The binder covers a patch of a Roadblock/LAMTOR2 domain-containing protein from Acidobacteriota, made up of the exposed edge of a β-strand, the helix beside it and the loop that joins them.

Target: MNIFGKALAKIAEAVEGTRAVSLVGADGIPIETWGSPQSLSIETVAAEMSSLLQAARRSSATSTSGELREIATVTDGGISILSRVTGEYYLLLLLAREGNLGRGRFELRKAAAALEKELL

Starting design, an 87-residue minibinder: MAAFGPDPDSAVVGLPKEQRSRRDGRPRRAVVEVIFDAPDADGTVEVFREPDARLYVRGPDAFPPEAVRDLAREMEALARRLLARLD

Folding the sequences together gives this model.
């Protein structure tokens, strides 16, 4: 298992209720994925989020206010968290509805810090 | 609206803990939150859409109004897509 696969597996182990976790490009295309067999396709979730991701990236580019850090969604169907690793790479975590958003946020930020150098 | 605060072991972070309303059979309930890494301020912009979504932007107070509006429109669009899939 490569270094990206190992990092994703660590997230899944640390965050109870993880359905899938993926390293995706800014265009929403997955590079590496860890997932449960019955998960909603993480490609579908990434595509759904991509328009908002691009709007947020444009906002960062035209403002002195800082970089996009995270997009999170919560519905009865589950939790999605997209967390920045670099300007071009993001981690996307899908959790069950009962999952802990705060723990997911924390573990994604931790993993992003560990992966940043690998994606230079 | 109360500010969102990180609480790793509490209920869903960034949402008001809700006693009040789970409303019952209201078939909505999407939350979309966008967070920017702001160097010196915590702005929170709440964008509502009654009855079915709560939308928050956290980050700089200095966002141009049109940029906030563009984000809010895309956040609402995402919330609508997510809710549609639940049905």
């Amino acid at each position: 298992m490569n270094i990206f696969g190992k990092a994703l597996a660590k997230i899944a182990e640390a965050v109870e209720g993880t359905r899938a976790v993926s390293l995706v490009g800014a265009d929403g295309i997955p590079i590496e994925t860890w997932g449960s067999p019955q998960s909603l396709s993480i490609e579908t979730v990434a595509a759904e989020m991509s328009s908002l991701l691009q709007a947020a990236r444009r906002s960062s580019a035209t403002s002195t206010s800082g970089e996009l850090r995270e997009i999170a969604t919560v519905t009865d169907g589950g939790i999605s968290i997209l967390s920045r690793v670099t300007g071009e790479y993001y981690l996307l975590l899908l959790l069950a509805r009962e999952g802990n958003l705060g723990r997911g946020r924390f573990e994604l930020r931790k993993a992003a810090a560990a992966l940043e150098k690998e994606l230079l | 609206m109360a500010a969102f605060g990180p609480d790793p072991d509490s209920a869903v972070v960034g949402l008001p803990k809700e006693q009040r309303s789970r409303r019952d059979g209201r078939p909505r309930r999407a939350v979309v939150e966008v967070i920017f890494d702001a160097p010196d301020a915590d702005g929170t912009v709440e964008v509502f859409r009654e009855p079915d979504a709560r939308l928050y932007v956290r980050g700089p107070d200095a966002f141009p109004p049109e940029a906030v509006r563009d984000l809010a429109r895309e956040m609402e669009a995402l919330a609508r897509r997510l809710l549609a899939r639940l049905d």

In this starting design, the binder's second strand pairs with the target's strand from R69 to V74, and its helix lies along the target's helix. All structures and binding effects here are inferred by computation, not observed. Residues belong to the binder unless marked as the target's.

Q: P64 is a loop residue with no steady target contact. Would P64T be predicted to help or hurt the interaction?

A: Neither, really. Threonine makes no steady contact either, which probably explains the indifference. The starting design remains the working design.

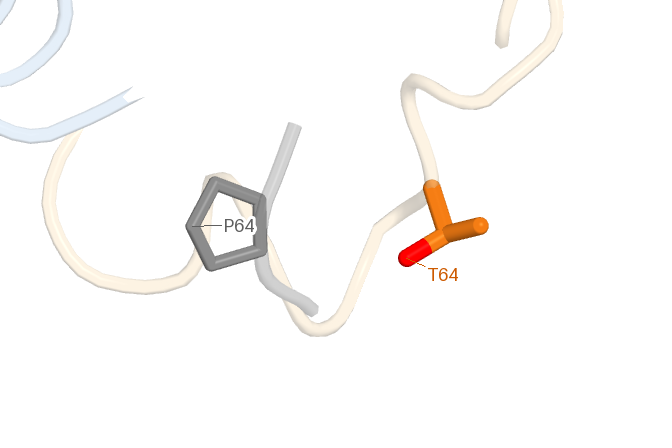
P64T, with no target residue near enough to draw; close-ups show old side chains in gray, new ones in orange and target residues in blue. Each close-up shows one of several predicted models, with close polar atoms joined by dashes; the description keeps to bonds found in a majority of the models.

Q: V32 rests on the target's T73 and P60 on its S65, while P64 and R69 make no steady contact. Is V32I/P60A/P64T/R69A a predicted upgrade or downgrade?

A: An upgrade, and it becomes the working design. I32 keeps the contact with target T73, A60 lets go, and T64 grazes the target's loop. A38 and A62 gain backbone hydrogen bonds to target S65 and T64, respectively. Better seating against that loop may be the reason, but no single substitution can take the credit.

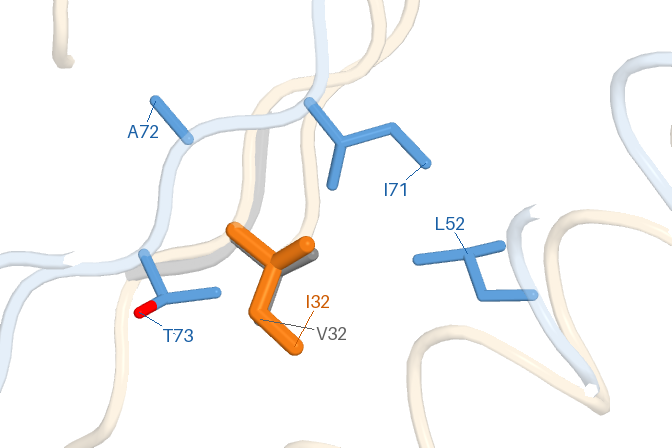
V32I beside target L52, I71, A72 and T73.

Q: A3 is free of the target, A62 bonds through its backbone to target T64 and S65, L71 packs against target A55, A56 and S59, and L86 against target D76. Does A3E/A62F/L71H/L86E improve or spoil predicted binding?

A: It spoils it badly, and the pose shifts. F62 keeps the backbone bonds and E86 hydrogen-bonds to target T75 and G77, but H71 retains only target A56. A polar ring may fit poorly between the helices where leucine sat, though the other substitutions could contribute.

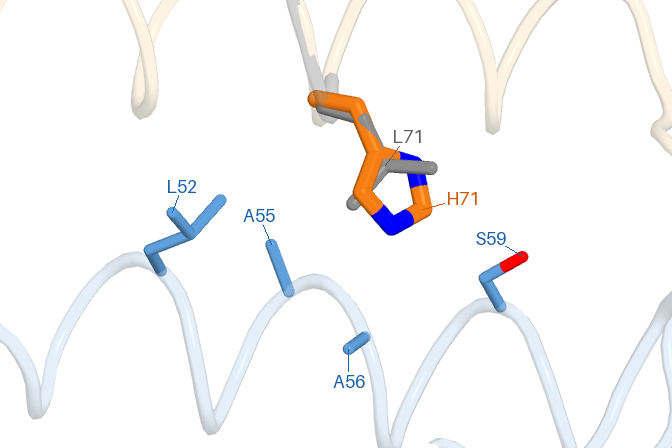
L71H with target L52, A55, A56 and S59.

Q: A3 makes no contact, I32 lies on target T73, R85 touches target L40 and forms a salt bridge with target E48, and L86 meets target D76. What is the expected affinity change for A3L/I32L/R85H/L86F?

A: A decrease. L32 still meets target T73, and F86 spreads over target L40, T75, G77 and G78. H85 hydrogen-bonds to target E48 in place of the salt bridge. Giving up that charge pair is one plausible cost.

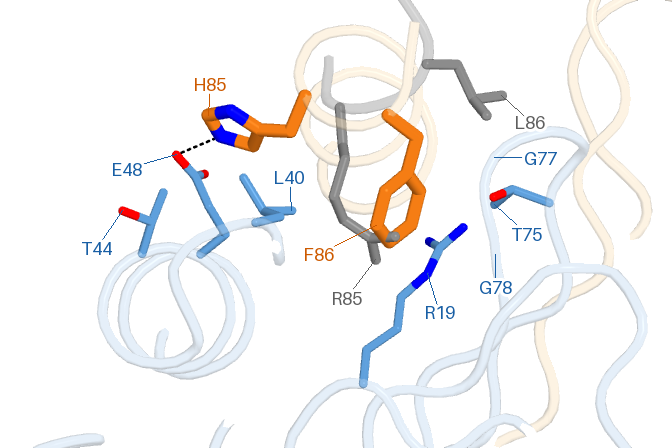
L86F and R85H near target L40, T44, E48 and T75.

Q: F4 touches target A72, V74 and L101, L78 rests on target E48, R81 hydrogen-bonds to that residue's backbone, and L86 meets target D76. Would you expect F4L/L78Y/R81H/L86N to loosen the binder's hold?

A: Yes, the predicted hold is far looser. Y78 reaches widely, to target M49, L52, T73 and S80 among others, but the pose shifts. L4 loses contact, H81 lacks the hydrogen bond, and V34 and F36 part from target L52 and S59. The new contacts seem to come at the expense of the existing fit.

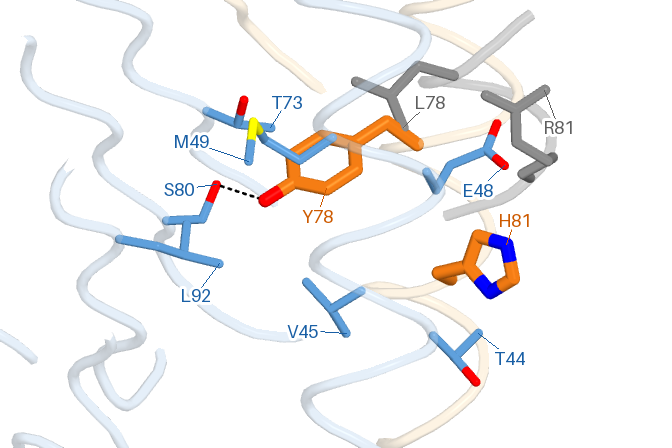
L78Y and R81H among target V45, E48, M49, T73 and S80.

Q: I35 pairs with and packs on target R69 and E70, G43 makes no contact, D70 forms a salt bridge with target R58, and M75 touches target L52. What verdict would you give I35V/G43A/D70E/M75A?

A: Neutral; predicted binding is flat. V35 loses the packing but keeps the backbone bonds, E70 preserves the salt bridge, and A75 still reaches target L52. Smaller side chains apparently suffice at 35 and 75 in this combination.

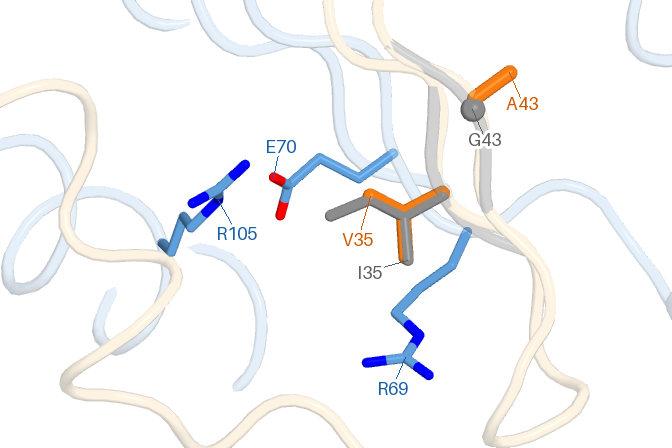
I35V and G43A, with target R69, E70 and R105.

Q: I32 sits on target T73, and F36 nestles among target A56, S59, S65, E67 and L68. T64 grazes the target's loop, and R81 bonds to the backbone of target E48. Would I32R/F36V/T64N/R81S help or hurt?

A: It is predicted to hurt severely, and no reliable pose emerges. Valine may be too small for the space F36 fills, and arginine brings a charge to a packed position, but without a structure these are guesses.

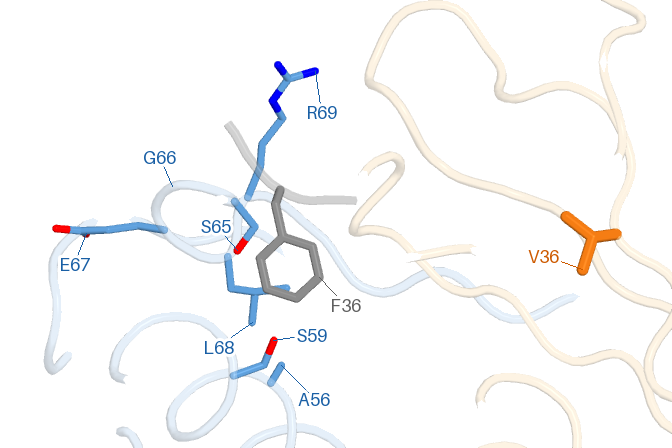
F36V with target A56, S59, S65, E67 and L68.

Q: R26 brushes target D76, E33 pairs with target A72 and forms a salt bridge with target R105, A41 touches target S65, and L82 covers target T73 and T75. Is R26Y/E33G/A41S/L82I an upgrade or a downgrade?

A: Neither; a sideways move in predicted binding. G33 keeps the backbone bond without the salt bridge, and I82 packs much as leucine does. The bridge looks dispensable, although new contacts from M1 and A2 to target R105 may compensate.

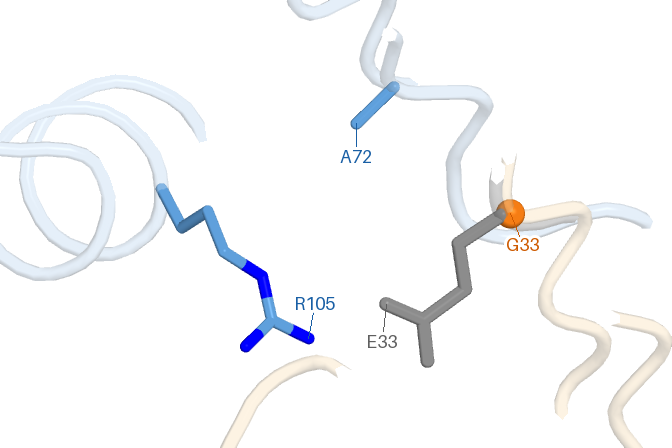
E33G beside target A72 and R105.

Q: P27 skims target D76, and F36 fills its site by target A56 and L68. D37 bonds to the backbone of target E67 and attracts target R69 and R84, while A38 bonds to target S65. Does P27R/F36K/D37Y/A38Y improve or spoil modelled binding?

A: It spoils it. The binder adopts a different pose in which none of the four new residues holds a steady contact. Removing both the aromatic ring and its acidic neighbour probably unmoors this end of the strand.

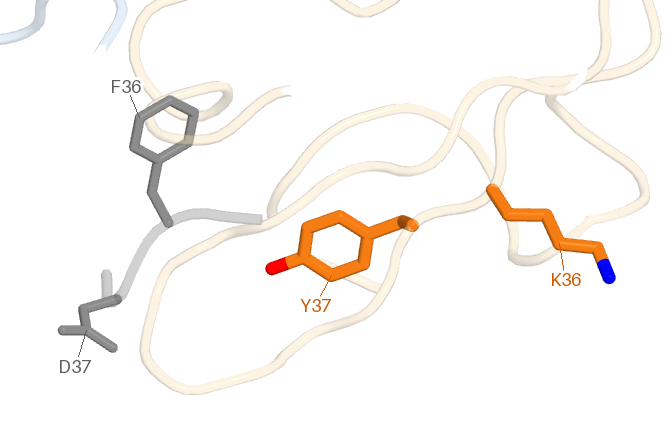
F36K and D37Y, with no target residue near enough to draw.

Q: R49, on the third strand, has no steady target contact. What is the expected affinity change for R49E?

A: None to speak of. Glutamate also stays clear of the target, so the reversed charge presumably has little to act on.

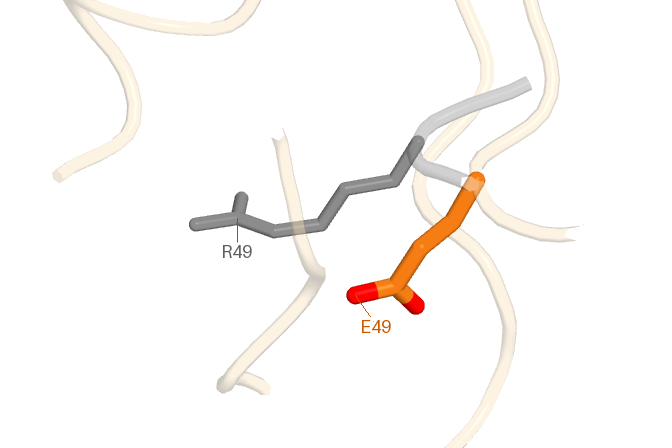
R49E, with no target residue within drawing range.

Q: R29 brushes target V74 and T75, F36 occupies its usual site, and E33 and D70 form salt bridges with target R105 and R58. Would you expect R29L/E33W/F36M/D70K to loosen the hold?

A: Yes, the modelled hold loosens greatly, and the pose shifts. Both salt bridges go, though W33 packs against target R105. M36 keeps target A56, E67 and L68 but misses S59 and S65. A flexible chain may replace the ring poorly, and K70 may be repelled by target R58.

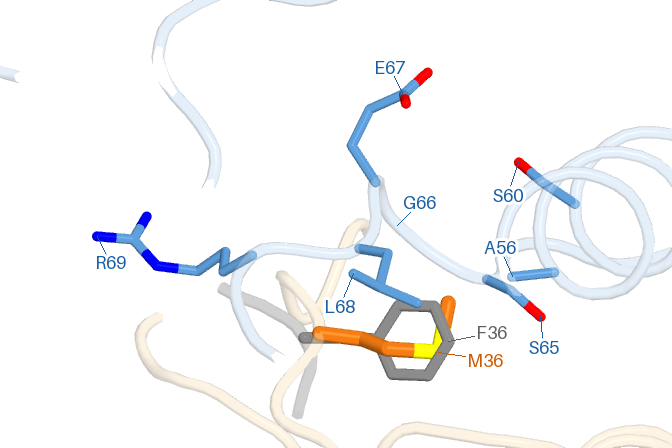
F36M among target A56, S65, E67 and L68.

Q: Along the helix, D70 pairs with target R58, M75 touches target L52, L82 meets target T73 and T75, and L86 meets target D76. What verdict would you give D70P/M75R/L82F/L86I?

A: Strongly unfavourable; predicted binding drops and no trustworthy pose is found. Proline can break a helix, and arginine would put a charge against the target's nonpolar L52. Either could be responsible.

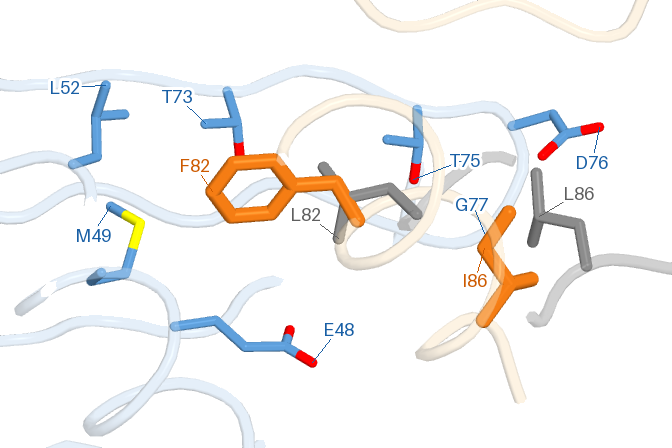
L82F and L86I near target M49, T73, T75 and D76.

Q: P27, on the second strand, only skims target D76. Would P27L help or hurt?

A: It is predicted to help, and this becomes the working design. L27 itself has no steady contact. Elsewhere, D7, D9 and D37 gain contacts with target R69, while A38 loosens from target S65. The effect looks indirect, perhaps because removing proline lets the strand settle differently.

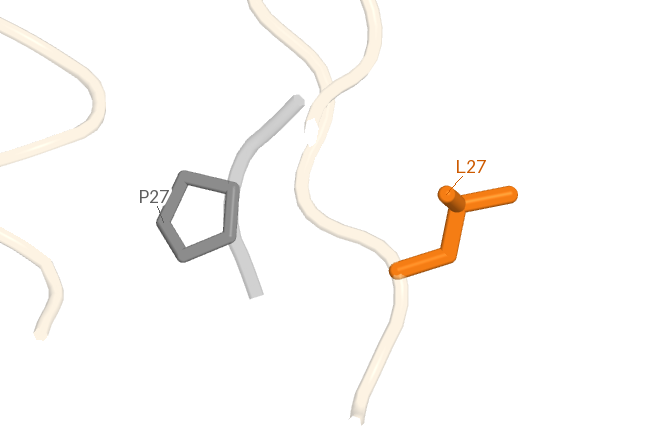
P27L, with no target residue close enough to show.

Q: A62 hydrogen-bonds through its backbone to target T64 and S65, and packs against the latter. Is A62Y an upgrade or a downgrade?

A: A predicted downgrade. Y62 packs against both residues but loses the backbone bond to target S65, and the contacts just gained at target R69 disappear. A bulky ring may change how the two loops meet.

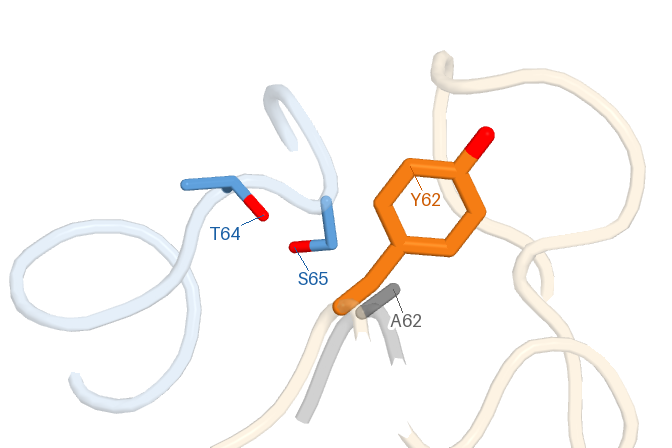
A62Y against target T64 and S65.

Q: D9 has a backbone hydrogen bond to target R69. R28 lightly touches target D76, A30 target V74 and T75, and A38 target S65. Does D9S/R28K/A30E/A38L improve or spoil predicted binding?

A: It spoils it badly, leaving no dependable pose. The light contacts being replaced do not explain this, though larger side chains at 30 and 38 might crowd the ends of the paired strand.

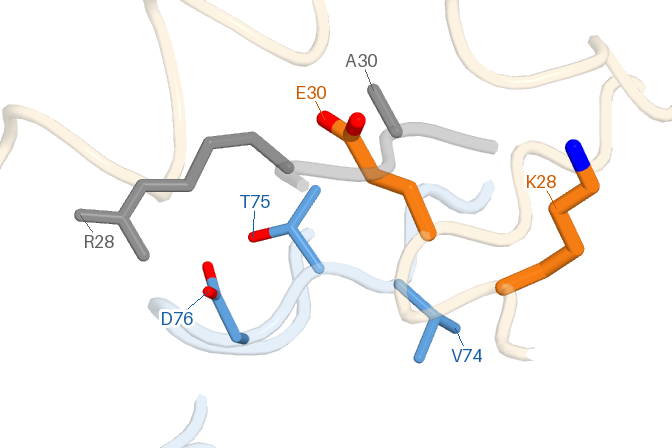
A30E and R28K near target V74, T75 and D76.

Q: D9 bonds to target R69 and S10 grazes it, while P16 and D61 have no steady contact. What is the expected affinity change for D9G/S10T/P16V/D61N?

A: An increase, making this the working design. G9 gives up its bond, T10 still grazes target R69, and V16 stays clear. N61 gains a hydrogen bond, involving the backbone, with target T64. That may secure the loop, though its contribution is not isolated.

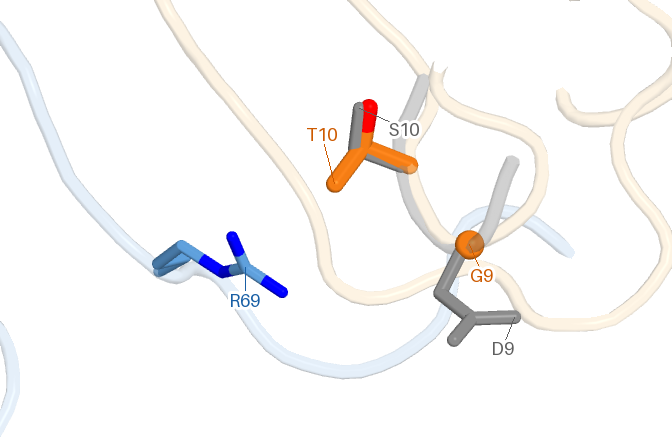
D9G and S10T beside target R69.

Q: D37 and D70 form salt bridges with target R69 and R58, L78 rests on target E48, and L82 on target T73 and T75. Would you expect D37E/D70E/L78R/L82I to loosen the hold?

A: No, the predicted hold is about the same. Both glutamates keep the bridges, and I82 retains target T75. R78 packs against target M49 and hydrogen-bonds to target T73 and S80, so its polar tip seems to find enough partners.

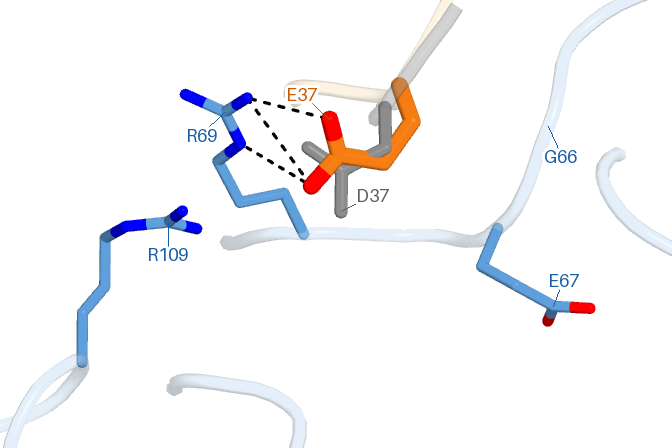
D37E with target G66, E67, R69 and R109.

Q: R29 and L86 lightly touch the region around target T75, I32 lies on target T73, and D70 pairs with target R58. What verdict would you give R29K/I32T/D70V/L86R?

A: Neutral; computed binding is flat. T32, branched like isoleucine, still packs against target T73, and R86 loses contact. V70 gives up the salt bridge, which suggests it is optional, although a new hydrogen bond from E74 to target S51 may offset the loss.

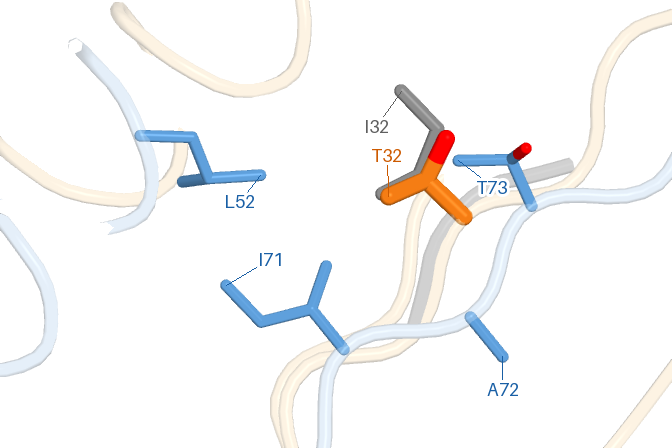
I32T beside target L52, I71, A72 and T73.

Q: E33 and D70 form salt bridges with target R105 and R58, L78 touches target E48, and L86 grazes target T75, D76 and G77. Would E33D/D70E/L78I/L86F help or hurt?

A: Neither, by prediction. The shorter D33 keeps its backbone bond but loses the bridge, while E70 keeps its own. I78 moves onto target M49 and L52, and F86 packs more fully at the rim. These gains and losses may cancel.

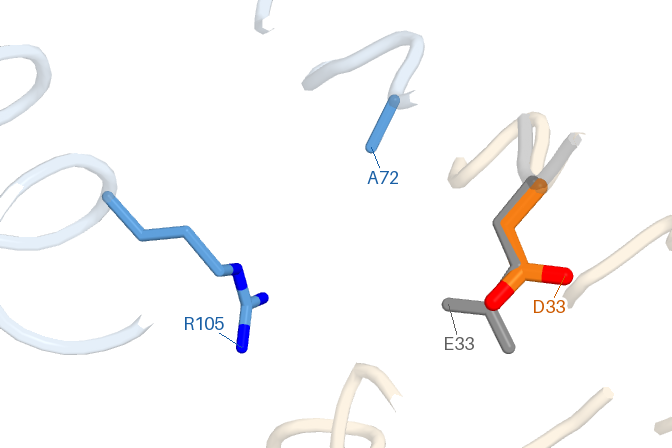
E33D beside target A72 and R105.

The best design overall carries V32I/P60A/P64T/R69A, P27L and D9G/S10T/P16V/D61N. It is predicted to bind far better than the start, with a confidently modelled interface.

Final design: MAAFGPDPGTAVVGLVKEQRSRRDGRLRRAVIEVIFDAPDADGTVEVFREPDARLYVRGANAFTPEAVADLAREMEALARRLLARLD

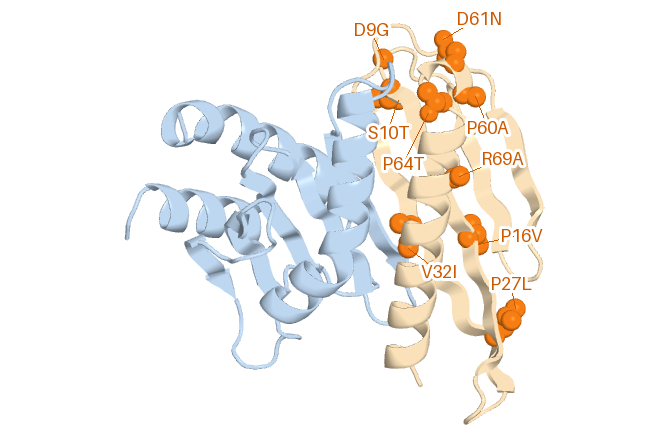
The final complex, with the target pale blue, the binder pale orange and side chains that differ from the start as orange spheres.

The predictions favor a binder whose residues 31 to 37 pair by backbone with the target from V74 back to E67. Side chains can vary at 33 and 35, while isoleucine, valine or threonine suits 32. F36 appears to be an anchor, since every variant replacing it fares worse, though always alongside other substitutions. An acidic residue at 37 complements target R69, and a small one at 62, beside N61, suits the loop at target T64 and S65.

On the helix, the predictions favor nonpolar residues at 71, 75 and 82, facing target A55, A56, L52, T73 and T75, with R81 and R85 holding target E48. The salt bridges to target R58 and R105 look optional, and extra contacts at 78 or 86 bring no evident gain. Bulk at 62 is best avoided, as is proline at 27. Less certainly, so are large side chains at 30 and 38, proline or lysine at 70, and polar or charged residues at 36, 71 and 75.